# A minibinder on the surface of GreB

The binder covered a mixed surface on transcription elongation factor GreB from Sandaracinus amylolyticus: a proline-rich loop near the N-terminus, one face of a helix, and a region of loops and strands where nonpolar side chains lay among charged ones. Nothing was measured in a laboratory; all structures and outcomes came from computed predictions.

Target sequence: MSKAFLPEDTAVDAGPVLPPRPATPLPITPEGHRRLVEERAALTPGDEATKTRALVLDRILASVDVVPPALLDGGAGFGCAIDVRDERGARRTYVLVGPDEVDPAAGRITAESPIGRRLLRAKAGDVIENERGGKSEELEVIAVRVGA

Starting binder sequence: SKDFYLKVVNPDKNSKNYPNRDKGLFSMLLSVDSLEELKKEVEEIIEAFKKFKKFSIILYDEDFDGFVEINVDFEDKKPKVEDFDFSKLEELFE

At the start, binder residues Phe26, Met28, Ile45, Ala48 and Phe49 covered the target's proline-rich loop, while Tyr18, Leu25, Lys51 and Phe52 met its helix. Elsewhere, binder Tyr5, Tyr60, Glu62 and Asp65 reached target Val102, Pro104, Pro114 and Arg132, respectively. In each trial, a script made replacements in the best binder so far, called the parent.

## Trial 1: Phe26→His/Ala48→Gly/Phe52→Leu

Phe26→His/Ala48→Gly/Phe52→Leu scored far below the parent and was discarded. Binder Phe26 had rested against target Leu18, Pro19 and Val56, binder Ala48 against target Pro16, and binder Phe52 against target Glu48, Ala49 and Thr52. The variant could not be placed reliably. A more polar ring and smaller side chains may have eroded nonpolar packing, and glycine may have loosened the binder's helix.

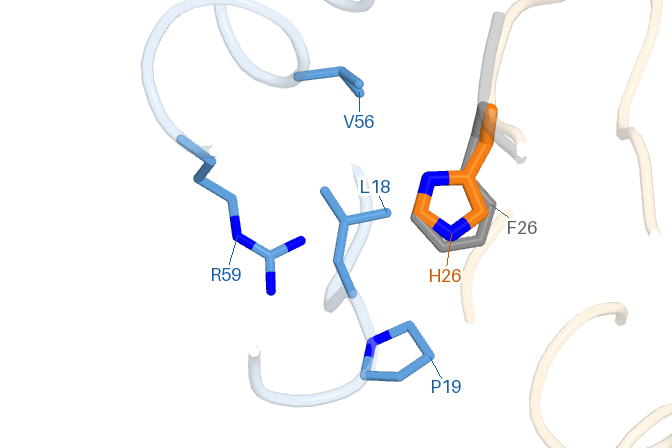
Phe26→His is laid onto the parent's pose, with the old side chain gray, the new one orange, and target Leu18, Pro19, Val56 and Arg59 blue. Each close-up shows one of several predicted models, with close polar atoms joined by dashes; the text goes by what most predictions agree on, which may be fewer bonds.

## Trial 2: Asp3→Glu/Met28→Ile

Asp3→Glu/Met28→Ile was computed to be neutral, so the parent stayed. Binder Ile28 lay against target Pro19 as methionine had, suggesting that either nonpolar side chain could serve. Binder Glu3 only grazed target Glu112 and Ser113, whereas aspartate had made no lasting contact.

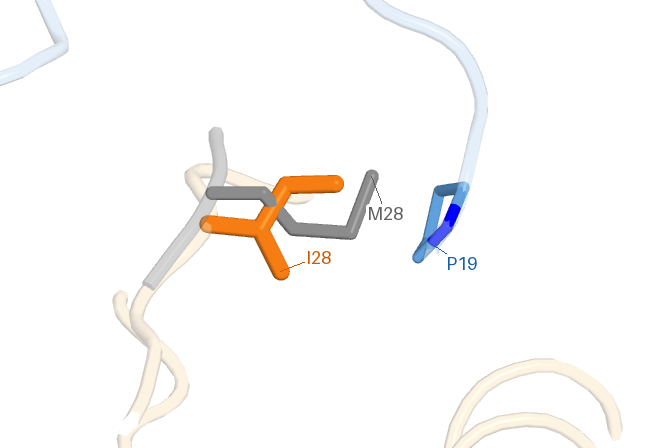
Met28→Ile is shown beside target Pro19.

## Trial 3: Lys51→Leu/Asp63→Glu

Lys51→Leu/Asp63→Glu was predicted to impair binding severely and was dropped. Binder Lys51 had formed a salt bridge with target Glu48, while binder Asp63 had brushed target Pro114 and the segment around Arg132. No dependable complex emerged. Leucine cannot keep the charge pair, a plausible cost, although the longer acid may also have mattered.

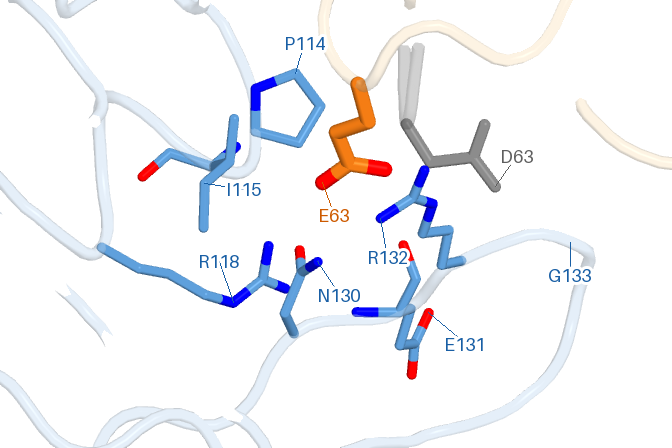
Asp63→Glu is overlaid on the parent's pose near target Pro114, Glu131 and Arg132.

## Trial 4: Ile45→Glu/Phe49→Trp/Lys51→Asn

Ile45→Glu/Phe49→Trp/Lys51→Asn was computed to be strongly unfavorable. From the binder's first helix, Ile45 had covered target Pro19, Phe49 had covered target Pro16 and Leu18, and Lys51 had paired with target Glu48. The variant's position was uncertain. A charge against proline, an oversized ring or the missing salt bridge could each have been responsible.

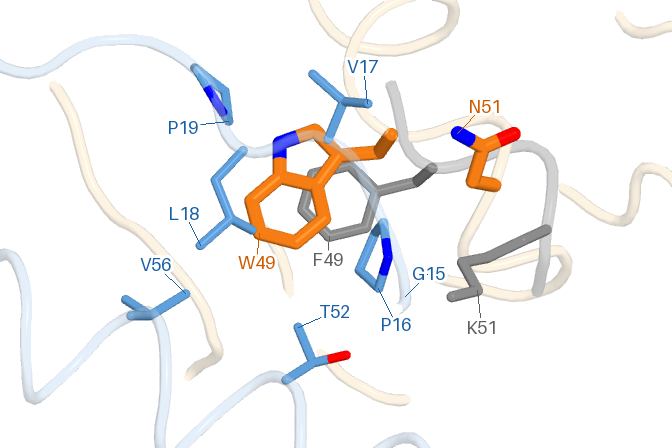
Phe49→Trp/Lys51→Asn appears with target Pro16, Leu18, Pro19 and Thr52.

## Trial 5: Asn17→Gln/Phe49→Thr/Phe64→Ile

With Asn17→Gln/Phe49→Thr/Phe64→Ile, the design scored far below the parent and had no trustworthy placement. Binder Asn17 had only skimmed the target around Asp47, and binder Phe64 had no consistent partner. Removing the Phe49 ring from target Pro16 and Leu18 therefore seemed the likeliest cause, though it was not tested alone.

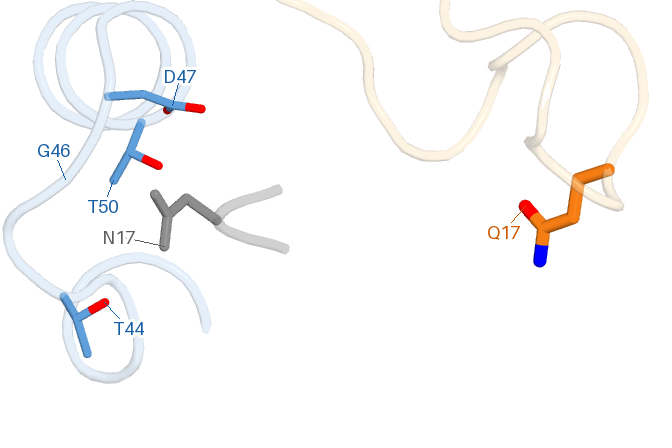
Asn17→Gln is superimposed on the parent's pose beside target Thr44, Asp47 and Thr50.

## Trial 6: Tyr5→Phe/Lys7→Gln

Tyr5→Phe/Lys7→Gln was predicted to improve binding, and both replacements were carried forward. On the binder's first strand, Phe5 kept tyrosine's contact with target Val102 and added Pro104. Binder Leu29 also gained contact with target Pro99. Shedding the hydroxyl may have suited this nonpolar patch. Neither residue at position 7 engaged the target steadily, but an indirect contribution remained possible.

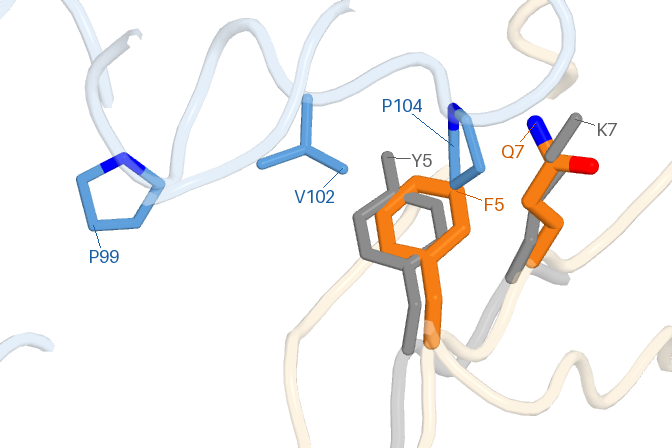
Tyr5→Phe/Lys7→Gln is shown with target Pro99, Val102 and Pro104.

## Trial 7: Phe52→Arg/Phe64→Lys

Phe52→Arg/Phe64→Lys scored far below the new parent. In that parent, binder Phe52 lay across target Glu48, Ala49 and Thr52, and binder Phe64 now rested on target Pro104. The variant found no convincing fit, perhaps because flexible, charged side chains substituted poorly for nonpolar packing, even with a glutamate nearby.

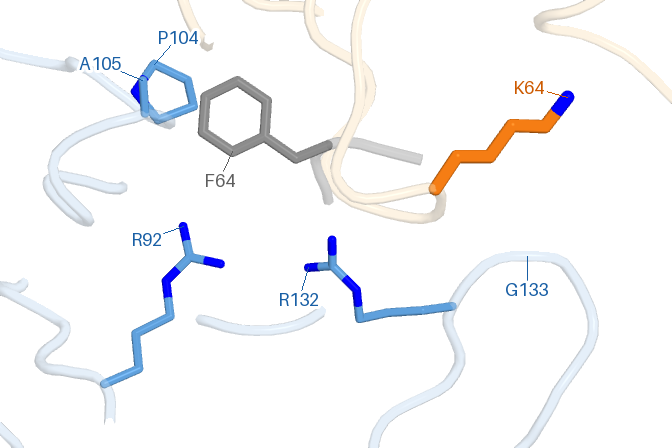
Phe64→Lys is laid onto the parent's pose near target Arg92, Pro104 and Arg132.

## Trial 8: Asn20→Phe/Phe49→Val

The pair Asn20→Phe/Phe49→Val was computed to be highly unfavorable. Binder Asn20 had lacked a steady partner, whereas binder Phe49 had leaned on target Leu18. The new contacts could not be assigned. Valine is shorter and less suited to a helix, which might explain the result, although the added loop phenylalanine could have contributed.

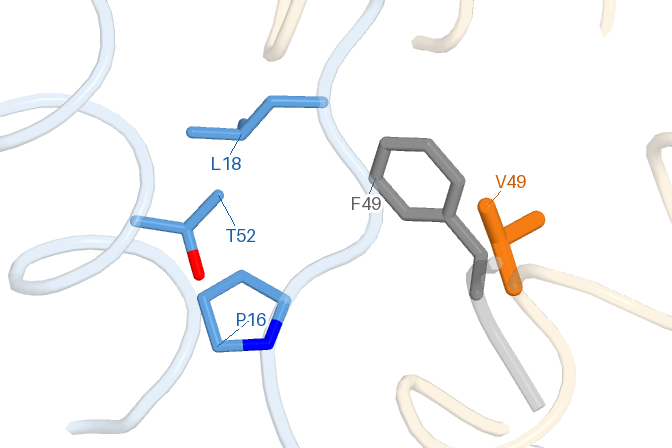
Phe49→Val appears beside target Pro16, Leu18 and Thr52.

## Trial 9: Phe5→Trp/Asn17→Leu/Phe52→Arg

Phe5→Trp/Asn17→Leu/Phe52→Arg was predicted to impair binding greatly, leaving the complex ill defined. Binder Phe52 again gave way to arginine opposite target Ala49, making it a recurring suspect. Tryptophan may also have crowded target Val102 and Pro104, where binder Phe5 had fitted. Binder Asn17 had made only glancing contacts.

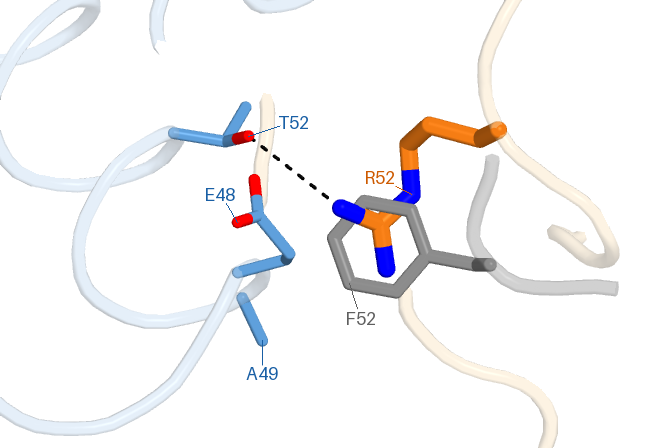
Phe52→Arg is shown with target Glu48, Ala49 and Thr52.

## Trial 10: Asp3→Trp/Asn10→Leu

Asp3→Trp/Asn10→Leu scored above the parent and took its place. Marginal contacts became firm ones: binder Trp3 settled against target Glu112, and binder Leu10 against target Ala49. Binder Leu29 additionally reached target Thr110. Removing an acid beside a glutamate and offering a hydrocarbon to alanine's methyl group were both plausible benefits, but their shares could not be separated.

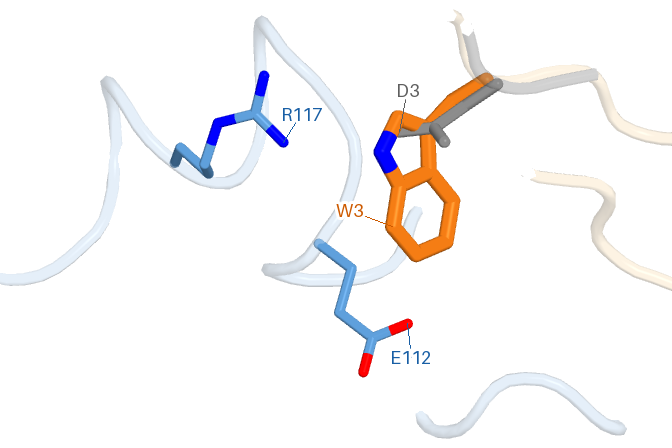
Asp3→Trp appears with target Glu112 and Arg117.

## Trial 11: Leu25→Gln/Phe26→Trp/Lys51→Gln

Leu25→Gln/Phe26→Trp/Lys51→Gln was computed to be very unfavorable. Binder Leu25 had contacted target Ala49 and hydrogen-bonded through its backbone to target Arg53. Binder Phe26 had fitted against target Leu18, Pro19 and Val56, and binder Lys51 had paired with target Glu48. Without a reliable structure for the variant, added polarity, excess bulk and lost charge all remained possible causes.

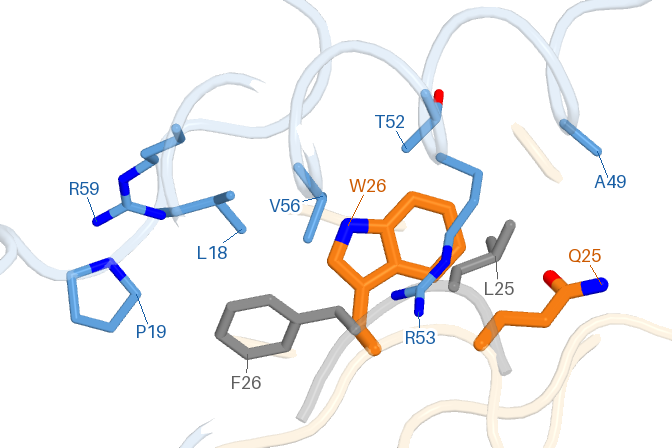
Leu25→Gln/Phe26→Trp is overlaid on the parent's pose near target Leu18, Pro19, Ala49, Arg53 and Val56.

## Trial 12: Phe52→Val/Glu62→Asp/Asp63→Asn

Phe52→Val/Glu62→Asp/Asp63→Asn was computed to be favorable and became the parent. Where aspartate had hardly engaged, binder Asn63 hydrogen-bonded to target Asn130 and the Glu131 backbone, and lay against Arg132. An amide can donate hydrogen bonds that a carboxylate cannot, which may explain the gain, although this replacement was not isolated. Binder Asp62 stayed on target Pro114, while binder Val52 retained only target Ala49.

Other contacts shifted too. Binder Phe49, Phe64 and Asp65 gained target Thr52, Ile115 and Arg92, respectively, while binder Trp3, Leu29 and Phe49 lost their packing against target Glu112, Pro99 and Pro16.

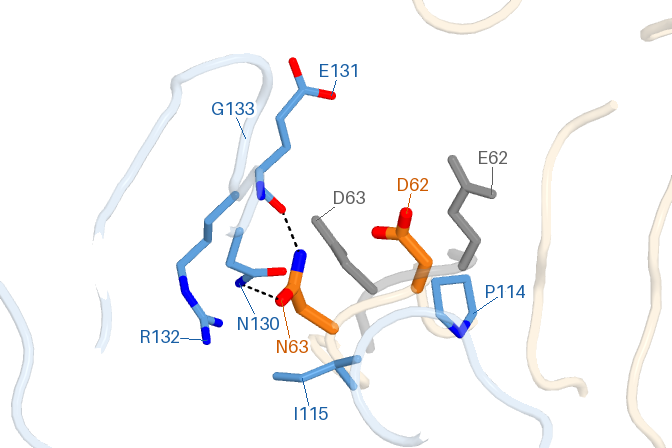
Glu62→Asp/Asp63→Asn is shown with target Pro114, Asn130, Glu131 and Arg132.

## Trial 13: Met28→Phe/Asp62→Tyr/Asn63→Asp

Met28→Phe/Asp62→Tyr/Asn63→Asp scored below the parent. Binder Phe28 remained on target Pro19. Binder Tyr62 left target Pro114 for Ile109, Ser113 and a hydrogen bond to the Thr110 backbone. Binder Asp63 moved onto target Pro114 and forfeited asparagine's hydrogen bonds, while binder Leu29 and Phe64 lost some packing. These losses apparently outweighed what tyrosine added.

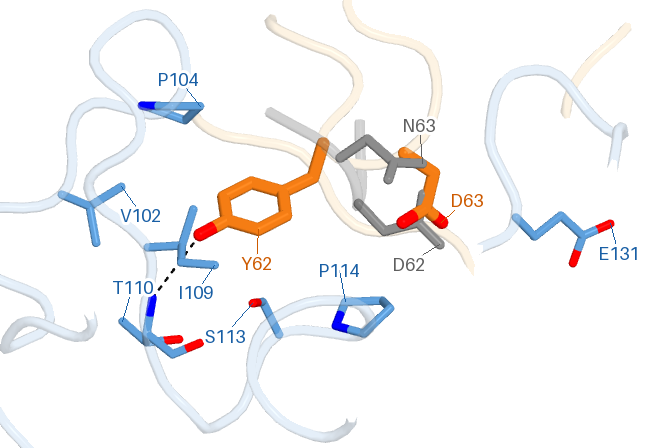
Asp62→Tyr/Asn63→Asp appears among target Ile109, Thr110, Ser113, Pro114 and Glu131.

## Trial 14: Leu10→Phe/Leu29→Ala/Phe64→Thr

Leu10→Phe/Leu29→Ala/Phe64→Thr was predicted to impair binding. Binder Phe10 still met target Ala49, but binder Ala29 lost leucine's hold on target Thr110 and Glu112. Binder Phe64 had spanned target Val102, Pro104, Ile109, Ser113 and Ile115; threonine merely grazed Pro104. Binder Ile45 also left target Pro19. New hydrogen bonds to the target's backbone at Ala14 and Ile115 seemingly could not offset the lost packing.

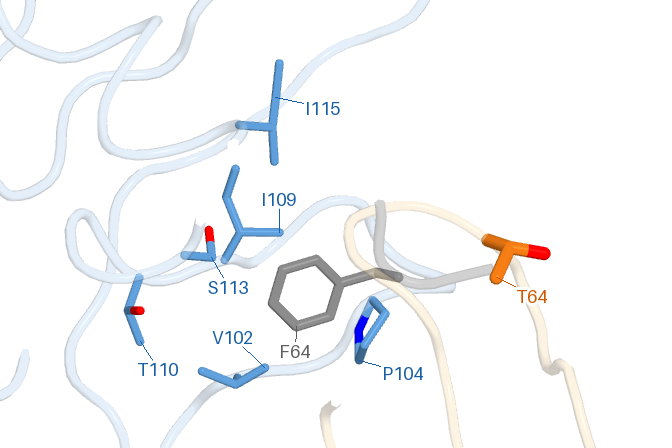
Phe64→Thr is shown with target Val102, Pro104, Ile109, Ser113 and Ile115.

## Trial 15: Asn14→His/Ser27→Phe/Ala48→Val

The design bearing Asn14→His/Ser27→Phe/Ala48→Val scored far below the parent and could not be positioned with confidence. The old contacts explained little: binder Asn14 had no steady partner, Ser27 brushed target Pro99, and Ala48 skimmed target Pro16 through Leu18. The latter two sites may have lacked room for larger side chains.

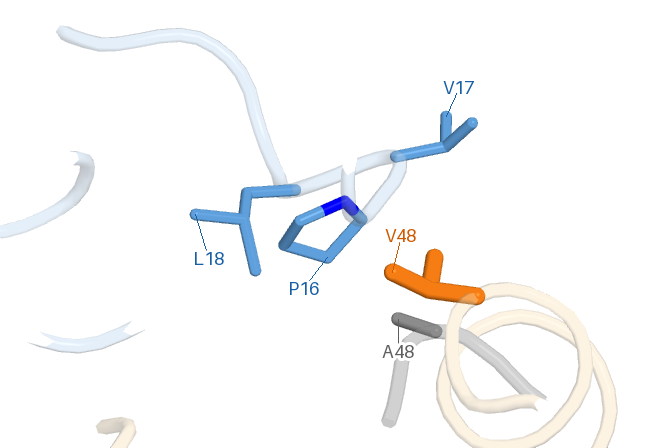
Ala48→Val is laid onto the parent's pose beside target Pro16, Val17 and Leu18.

## Trial 16: Lys23→Tyr/Ala48→Gly/Asn63→Asp

Lys23→Tyr/Ala48→Gly/Asn63→Asp was computed to be strongly unfavorable and gave no credible complex. Binder Lys23 had made no lasting contact. Aspartate presumably sacrificed the hydrogen bonds to target Asn130 and Glu131, while glycine may have destabilized the binder's helix beside the target's proline-rich loop.

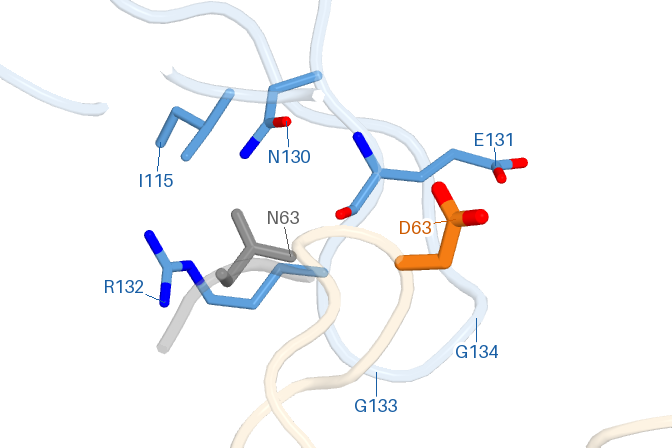
Asn63→Asp is superimposed on the parent's pose near target Asn130, Glu131 and Arg132.

## Trial 17: Phe64→Met/Asp65→Gln

Phe64→Met/Asp65→Gln left predicted binding essentially unchanged and was not retained. Binder Met64 kept only target Ile109 and Ser113. Binder Gln65 rested on target Arg132, without aspartate's salt bridges to Arg92 and Arg132. Among several shifts elsewhere, a new hydrogen bond between the backbones of binder Asp62 and target Ile115 may have helped compensate.

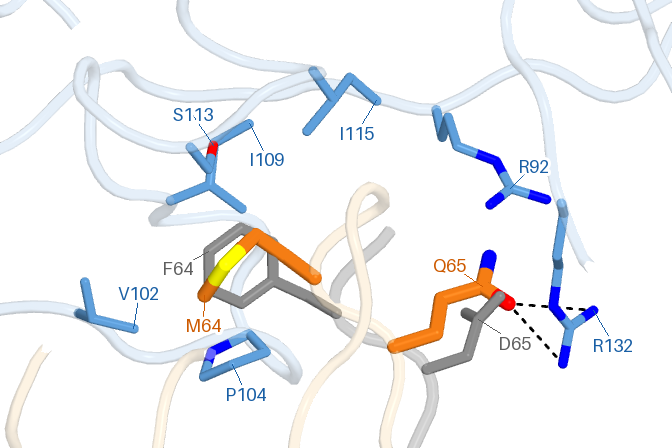
Phe64→Met/Asp65→Gln appears with target Arg92, Ile109, Ser113 and Arg132.

## Trial 18: Asp65→Glu/Glu82→Asp

Asp65→Glu/Glu82→Asp scored about level with the parent, which was kept. Binder Glu65 preserved the salt bridge to target Arg132 but lost that to Arg92, suggesting the latter was dispensable. Binder position 82 had no steady target contact with either acid.

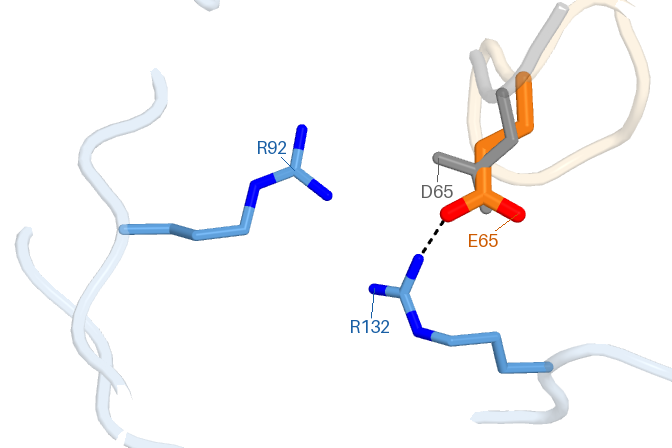
Asp65→Glu is shown with target Arg92 and Arg132.

## The resulting design and the target's preferences

The best design came from trial 12 and scored far above the start. It carried Asp3→Trp/Tyr5→Phe/Lys7→Gln/Asn10→Leu/Phe52→Val/Glu62→Asp/Asp63→Asn.

Final binder sequence: SKWFFLQVVLPDKNSKNYPNRDKGLFSMLLSVDSLEELKKEVEEIIEAFKKVKKFSIILYDDNFDGFVEINVDFEDKKPKVEDFDFSKLEELFE

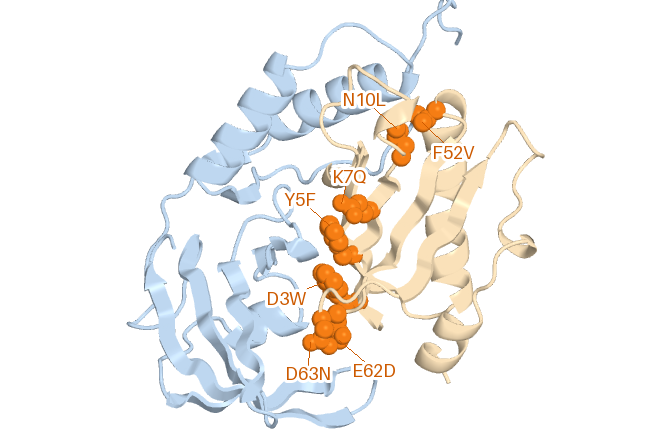
The whole final complex shows the target in pale blue and the binder in pale orange, with side chains that differ from the start as orange spheres.

Because replacements came in groups, preferences at single positions remained inferences. The predictions favored nonpolar cover for target Leu18 and Pro19, supplied by binder Phe26, Ile45, Phe49 and methionine or isoleucine at 28. At the target's helix, they favored binder Leu10, Leu25 and Val52 around target Ala49, with binder Lys51 beside target Glu48 and, in the final model, paired with target Asp13.

Across the target's loops and strands, the favored binder placed Phe5, Tyr60 and Phe64 around target Pro104, Leu29 on target Thr110 and Glu112, and Trp3 and Asp62 against target Pro114. The preferred polar feature was the neutral amide of binder Asn63, facing target Asn130 and Glu131. Methionine at binder position 64 and glutamine or glutamate at 65 were tolerated.

The predictions disfavored designs that replaced binder Phe26, Phe49 or Lys51, put charge at 45, 52 or 64, exchanged Ala48 for glycine or valine, cut back Leu29 and Phe64 together, or returned an acid to position 63.